The target is an isomerase protein from Ralstonia.

Target sequence: MVVSFIRKATEQTLVHEYGLAGMRTLPWDGMNSPFGSAYCVVAPGTSSLAHVNQPADEDELFVCIAGRASVIVGEARIEMAQGDQIFIPRGLNHYVDNDGDAPFVFFTVWWNSAGAEAYLDVEAKQRAIGEYA

Starting binder sequence: KREQLEMTAQLPADSGDIEADIAKHVHDAAMELDPDANVGVGDIVVRPSEFRDNEYMVDIYERGTDPATGEPIAEAVVSLDPDTNEIIISVQKV

Folding the sequences together gives this model.
Amino acid sequence: MVVSFIRKATEQTLVHEYGLAGMRTLPWDGMNSPFGSAYCVVAPGTSSLAHVNQPADEDELFVCIAGRASVIVGEARIEMAQGDQIFIPRGLNHYVDNDGDAPFVFFTVWWNSAGAEAYLDVEAKQRAIGEYA
Amino acid sequence: KREQLEMTAQLPADSGDIEADIAKHVHDAAMELDPDANVGVGDIVVRPSEFRDNEYMVDIYERGTDPATGEPIAEAVVSLDPDTNEIIISVQKV
């Protein structure tokens, strides 16, 4: 049985993947979720690897925790700073370019069509009520 | 900022060693990225991603580099569609 947990970001928990230092948060150790998520750090003066999500029906959301960087989404270059959120549609190549002097820290959440449909069933019912108000 | 390349390939449906097959295709991509690079298939280290299912992290070393102490000259991400066995390789120089 899993009730609550903490994952601390340390050198031991952050692993180098995708050209960044990252730590997966969910799913974790048998806990299911309709989405995946990770805490990520792009070192100063570096870029993450360009990447297209698989499975091909996965969308992704970046949320900046600290620092600032450029996020490339398809052919767009979008500046991102603390508190900003960038939605990355499925099928688009994307990466982070941190040409600054400080670490760029972000949280990411990704989900596929099945995860979206499970959540949307609840939200669609609530939205339909609200849309006619 | 970096020289990079995207390539697609098809893995066999009955692959006995997916990581070995990925290394062969990543070698093709690395040689297309830099034909003069001194890299053999054995200099390519593939491991499953800790973040995402069906994705693999790849480190590419110059021949003669000890992966335990040396640095890769290129990195790649390989994404596998488990239904079609198509891979997408994104490789870039470090």
């Amino acid at each position: 049985m899993v009730v609550s947990f903490i994952r601390k970001a340390t050198e031991q928990t952050l692993v180098h993947e995708y050209g960044l230092a990252g730590m997966r948060t969910l799913p974790w150790d048998g806990m299911n979720s309709p989405f995946g998520s990770a805490y990520c750090v792009v070192a100063p003066g570096t870029s993450s690897l360009a990447h297209v999500n698989q499975p091909a029906d996965e969308d992704e959301l970046f949320v900046c925790i600290a620092g600032r960087a450029s996020v490339i989404v398809g052919e767009a270059r979008i500046e991102m700073a603390q508190g900003d959120q960038i939605f990355i549609p499925r099928g688009l190549n994307h990466y982070v370019d941190n040409d600054g002097d400080a670490p760029f820290v972000f949280f990411t959440v990704w989900w596929n069509s099945a995860g979206a449909e499970a959540y949307l069933d609840v939200e669609a019912k609530q939205r339909a009520i609200g849309e006619y108000a | 900022k970096r020289e990079q390349l995207e390539m697609t390939a098809q893995l066999p449906a009955d692959s006995g060693d997916i990581e070995a097959d990925i290394a062969k295709h990543v070698h093709d991509a690395a040689m297309e990225l830099d034909p003069d690079a001194n890299v053999g298939v054995g200099d390519i280290v593939v491991r499953p991603s800790e973040f995402r299912d069906n994705e693999y992290m790849v480190d590419i070393y110059e021949r003669g580099t000890d992966p335990a102490t040396g640095e890769p000259i290129a990195e790649a991400v390989v994404s596998l569609d488990p239904d079609t066995n198509e891979i997408i390789i994104s490789v870039q120089k470090v």

Every structure and binding effect described here is a computational prediction, not a measurement.

## Mutant 1: position 49

With S to N at position 49, does the binder hold the target less tightly? Yes, binding is predicted to weaken. In the parent, this loop serine hydrogen-bonds to the target's E17 and Y18, whereas the mutant cannot be placed reliably. Asparagine may be too large here, and serine stays.

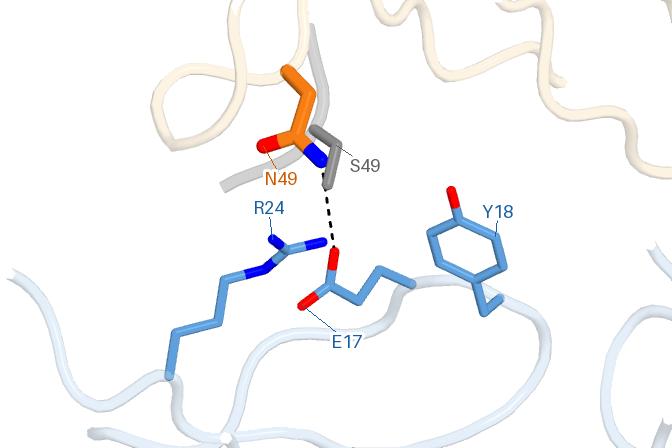
S to N at position 49 near target E17, Y18 and R24, with the old side chain gray, the new one orange and target residues blue. Only one of the repeated predictions is pictured each time, with dashes for its possible hydrogen bonds; the description keeps to bonds found in a majority of the models.

## Mutant 2: position 51

Does the binder bind better with F to L at position 51? Yes, it is predicted to bind far better. Both loop side chains lie against the target's E17, Y18, G22 and M23. Leucine gives up target A38 but adds V15, R24 and a backbone hydrogen bond to E17. Other contacts come and go, with binder S49 and R52 both settling against target Y18. A compact aliphatic side chain seems to seat the loop better than a ring. This mutant becomes the parent.

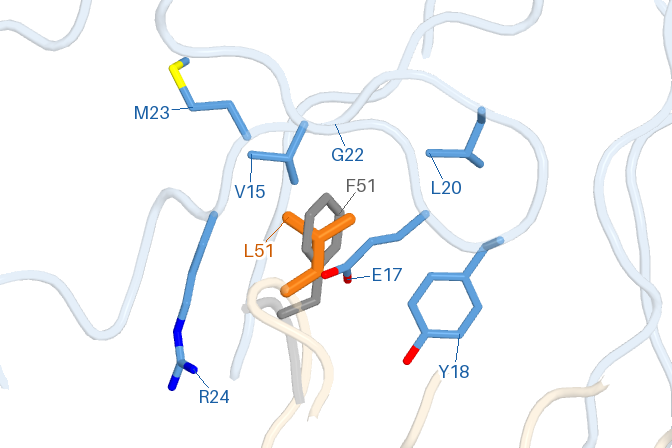
F to L at position 51, among target V15, E17, Y18, G22, M23 and R24.

## Mutant 3: position 1

Would K to R at position 1 be a gain or a loss for binding? Neither, by prediction. Both positively charged residues lack any lasting target contact from this end of the binder, and the parent keeps lysine.

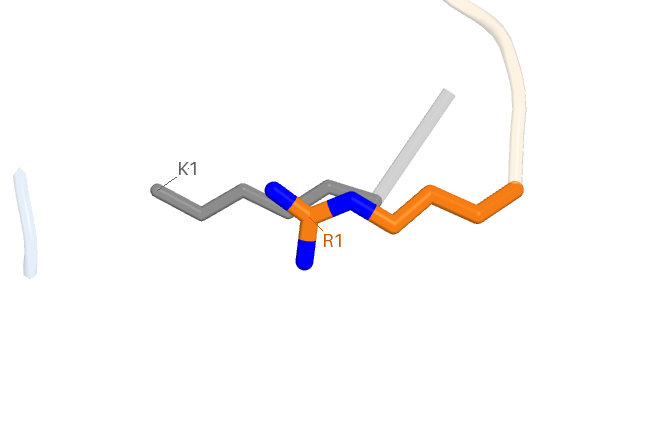
K to R at position 1, with the old binder overlaid on the new pose and no target residue near enough to draw.

## Mutant 4: position 79

Is the mutant with S to I at position 79 a stronger binder? No, it is predicted to be far weaker. Serine, on the binder's fourth strand, hydrogen-bonds to the backbone of target V52 and rests against Q54. Isoleucine keeps only the Q54 contact, while binder D81 and I88 lose touch with target P55 and V52, respectively. Its branched bulk may push these surfaces apart. The parent is unchanged.

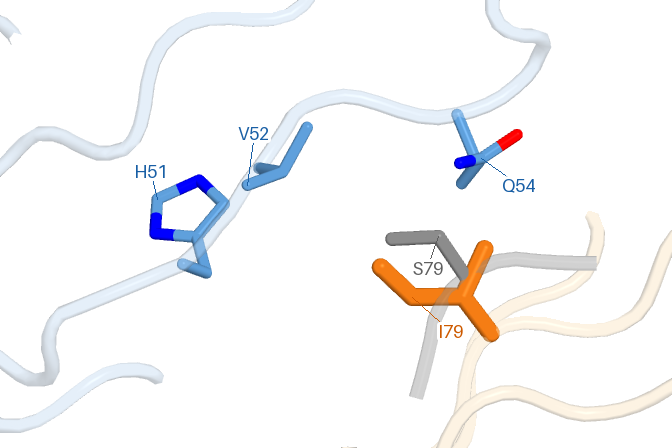
S to I at position 79, beside target H51, V52 and Q54.

## Mutant 5: position 57

What impact does M to G at position 57 have on binding? A negative one, the prediction suggests. Methionine reaches from the third strand to the target's E17 and Y18, and glycine has no side chain to do so. Binder L51 also loses its backbone hydrogen bond to target E17. New hydrogen bonds elsewhere apparently fail to compensate, and methionine is retained.

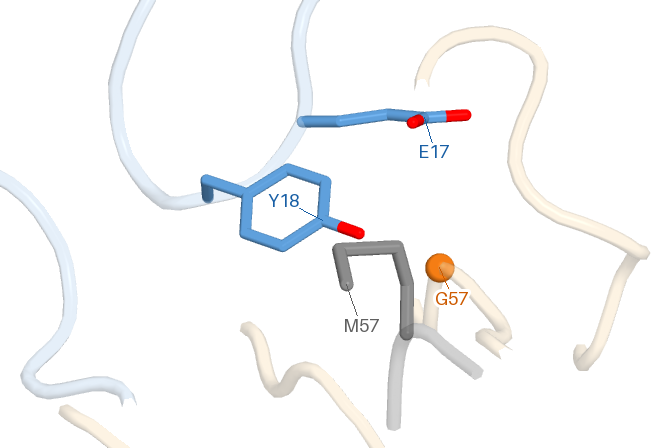
M to G at position 57, with target E17 and Y18.

## Mutant 6: position 81

Does D to N at position 81 loosen the binder's grip? No, the predicted grip is about the same. Either fourth-strand residue rests against the target's P55, suggesting that this contact does not need the negative charge. The parent keeps aspartate.

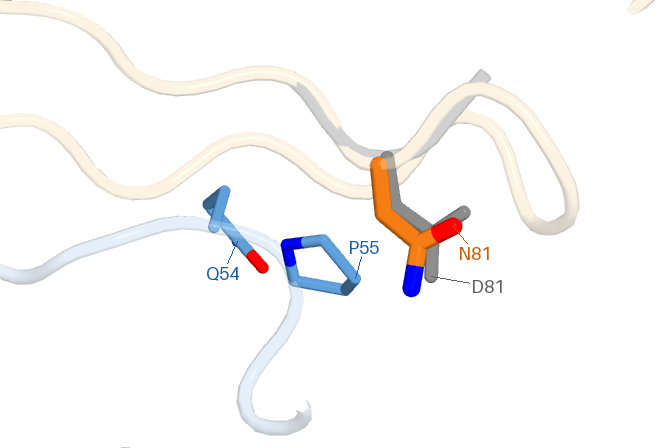
D to N at position 81, near target Q54 and P55.

## Mutant 7: position 79

Does binding improve with S to A at position 79? No, it is computed to be about the same. Alanine loses the hydrogen bond to target V52 and only grazes the stretch from V52 to P55. Set beside the isoleucine result, this suggests that small size matters more than the bond. Serine stays.

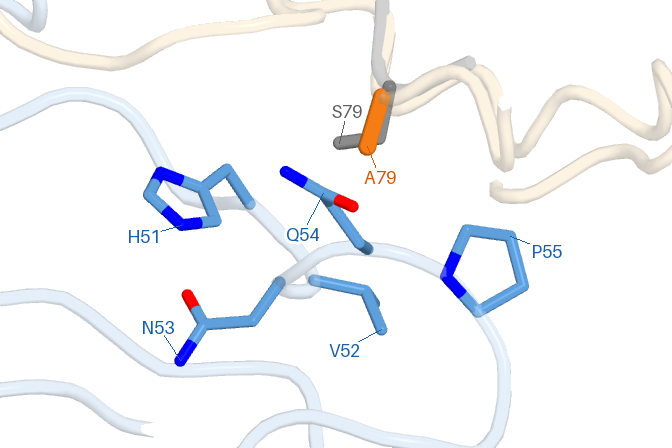
S to A at position 79, alongside target H51 through P55.

## Mutant 8: position 50

Would E to A at position 50 help or hurt binding? Neither is expected. Alanine removes a negative charge close to the target's E17 and preserves the loop's backbone hydrogen bond to it. Contact with target V15 disappears, as does that between binder D81 and target P55. Reduced repulsion may offset reduced packing, and the mutation is not kept.

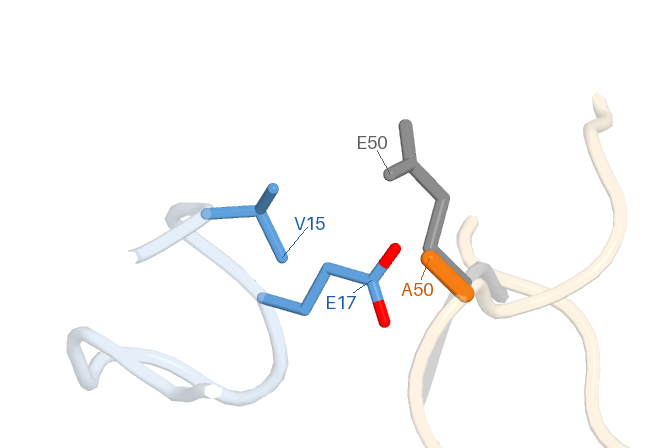
E to A at position 50, with target V15 and E17.

## Mutant 9: positions 6 and 79

Do E to I at position 6 and S to R at position 79 make a stronger binder? No, the pair is predicted to bind more weakly. Position 6, on the first strand, only brushes target V52 and N93 with either residue. Arginine retains the contact with target Q54 but not the hydrogen bond to V52, and binder I88 also parts from target V52. Crowding at position 79 is plausible, although the two mutations' effects cannot be separated. Neither is carried forward.

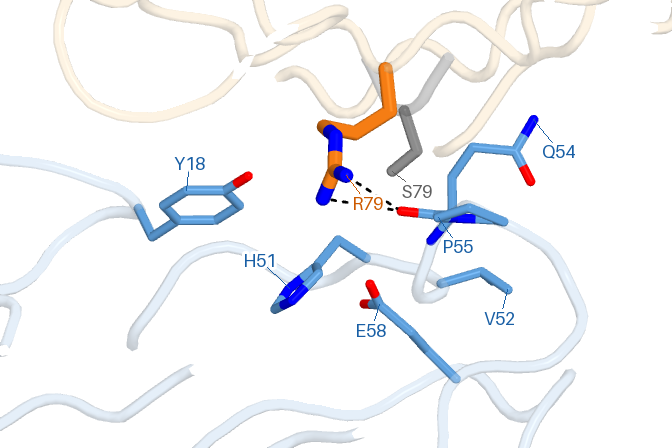
S to R at position 79, among target Y18, H51, V52, Q54, P55 and E58.

## Mutant 10: position 88

How much does I to V at position 88 affect binding? Negligibly, according to the prediction. The shorter side chain on the fifth strand loses target Q54 but still meets the hydrophobic V52, which may be enough. The parent retains isoleucine.

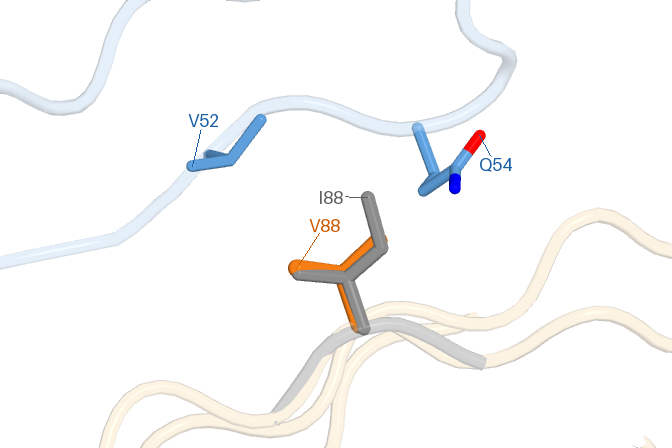
I to V at position 88, beside target V52 and Q54.

## Mutant 11: positions 51 and 55

With L to S at position 51 and E to I at position 55, is the binder less sticky toward the target? Yes, it is predicted to be far less so. Serine hydrogen-bonds to target E17 and touches R24, but most of leucine's packing is gone. On the third strand, isoleucine cannot make glutamate's hydrogen bonds to target Y18 and H51. The binder also shifts on the target. Either mutation or both could be responsible, and the parent stands.

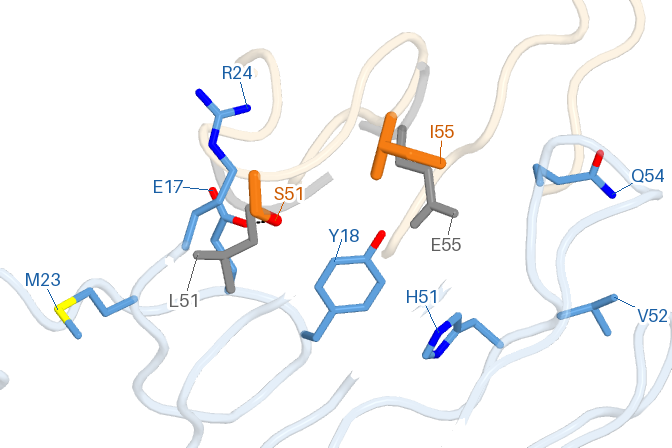
L to S at position 51 and E to I at position 55, with target residues including E17, Y18, R24, H51 and Q54.

## Mutant 12: position 90

Does the binder bind better with S to N at position 90? Yes, modelled binding improves. Serine on the fifth strand hardly reaches the target, whereas asparagine lies against target A50 and H51 and hydrogen-bonds to N93. The longer polar side chain appears to bridge a gap. This mutant, which also carries L51, becomes the parent.

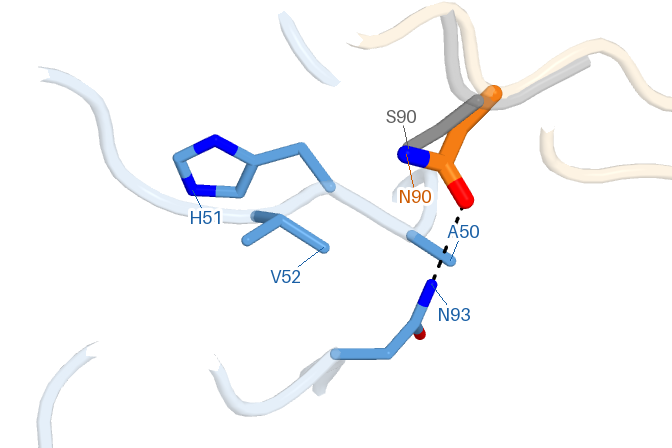
S to N at position 90, near target A50, H51, V52 and N93.

## Mutant 13: position 49

Would S to W at position 49 be a gain or a loss? A large loss of binding is predicted. Serine hydrogen-bonds to target E17 and Y18, while tryptophan yields no dependable bound arrangement to inspect. Together with the asparagine result at this position, that suggests limited room. Serine remains.

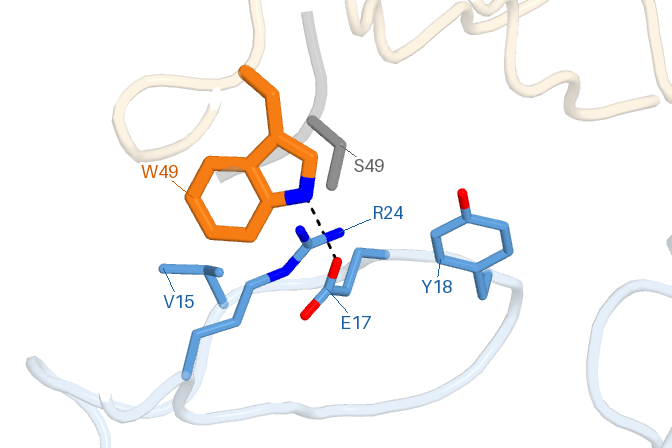
S to W at position 49, with target V15, E17, Y18 and R24.

## Mutant 14: positions 4 and 55

Is the mutant with Q to M at position 4 and E to D at position 55 a stronger binder? Yes, it is predicted to be stronger. On the first strand, methionine grazes target A50 and Y95, where glutamine has no stable contact. The shorter aspartate keeps its packing and hydrogen bond with target Y18 but loses the bond to H51, and binder S49 lets go of target Y18. These contacts do not explain the gain, and neither mutation can be credited alone. Both join the parent.

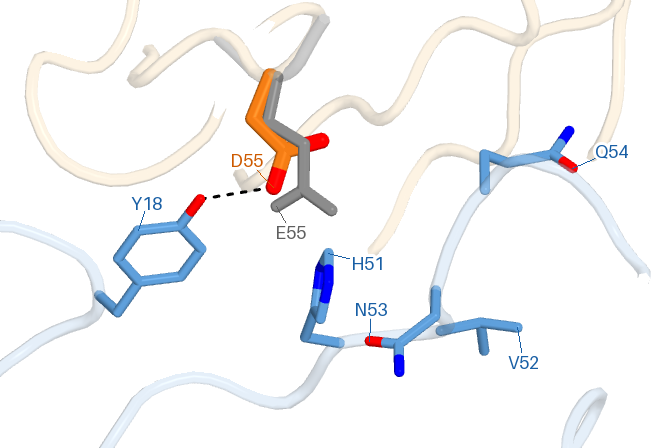
E to D at position 55, beside target Y18 and H51 through Q54.

## Mutant 15: position 51

What is the effect of L to W at position 51 on binding? The computed effect is negative. Tryptophan touches all of leucine's partners plus target L20, yet loses the backbone hydrogen bond to E17. The salt bridge from binder D53 to target R24 goes too. The large ring may unsettle the loop, and the parent keeps leucine.

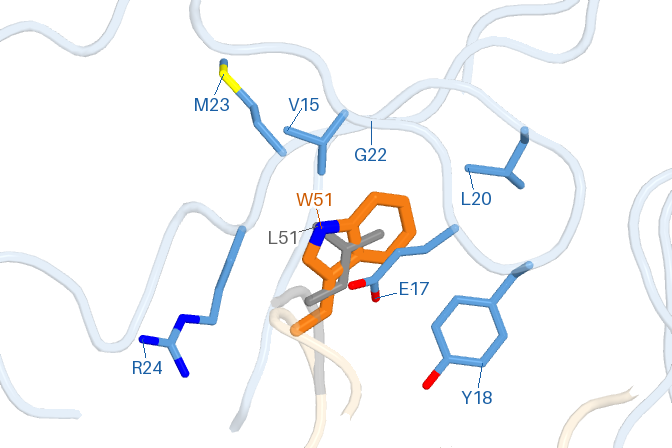
L to W at position 51, among target V15, E17, Y18, L20, G22, M23 and R24.

## Mutant 16: position 51

Does L to Y at position 51 weaken the binder's hold? Yes, a weaker hold is predicted. Tyrosine adds hydrogen bonds with target V15, G22 and R24, but lacks leucine's contact with M23 and backbone bond to E17. Phenylalanine and tryptophan lack that bond too, so aromatic rings may hold the loop in a less favorable position. Leucine stays.

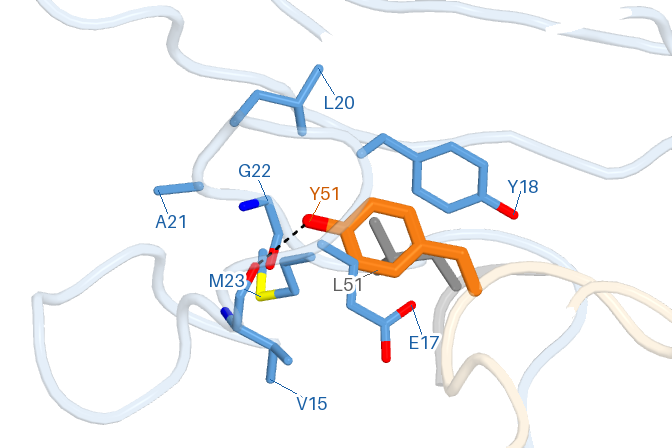
L to Y at position 51, near target V15, E17, Y18 and L20 through M23.

## Mutant 17: position 52

Is binding better with R to H at position 52? No, it is expected to be about the same. This loop arginine forms a salt bridge with target E58 and leans on Y18 and W110. Histidine keeps the W110 packing and hydrogen-bonds to E58 and W110, apparently an even trade. The parent keeps arginine.

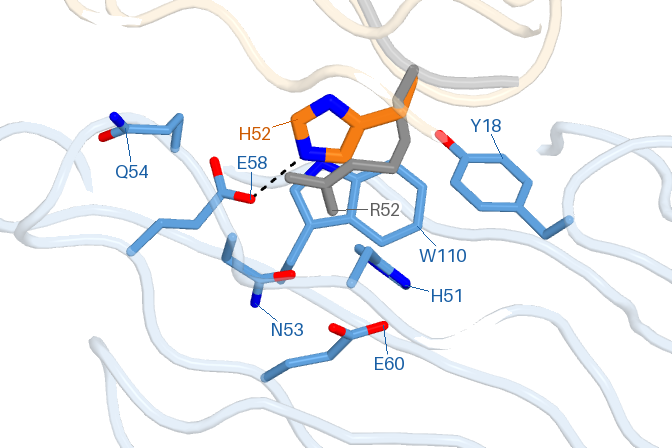
R to H at position 52, with target residues including Y18, E58 and W110.

## The resulting design

The best design overall is mutant 14, predicted to bind far better than the starting binder. It carries Q to M at position 4, F to L at position 51, E to D at position 55 and S to N at position 90.

Final binder sequence: KREMLEMTAQLPADSGDIEADIAKHVHDAAMELDPDANVGVGDIVVRPSELRDNDYMVDIYERGTDPATGEPIAEAVVSLDPDTNEIIINVQKV

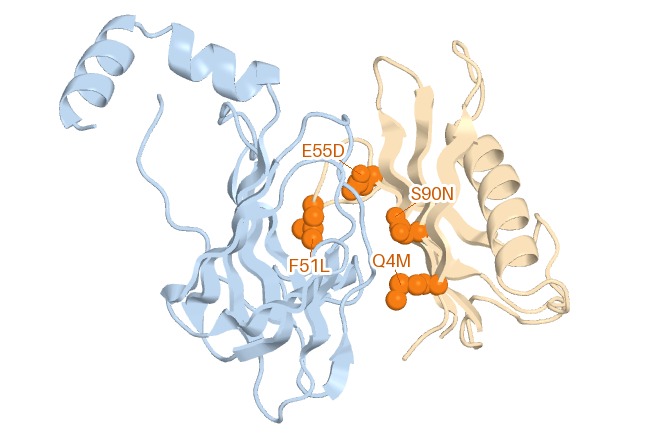
The whole final complex, with the target pale blue, the binder pale orange and side chains that differ from the start as orange spheres.

## What the target asks of a binder

The predictions favor a loop fitted closely around the target's E17 and Y18. On the binder, that means a small serine at position 49, leucine at 51 and methionine's packing at 57. An acidic residue at 55 hydrogen-bonds to target Y18, with aspartate favored when paired with methionine at 4. Either arginine or histidine at 52 can engage target E58 and W110.

Along the binder's strands, the predictions favor serine or alanine at 79, isoleucine or valine at 88 against target V52, and asparagine at 90 to reach target N93. The mutations tried at 1, 50 and 81 matter little. The predictions argue against larger side chains at 49 and 79, aromatic rings at 51, glycine at 57, and serine at 51 combined with isoleucine at 55.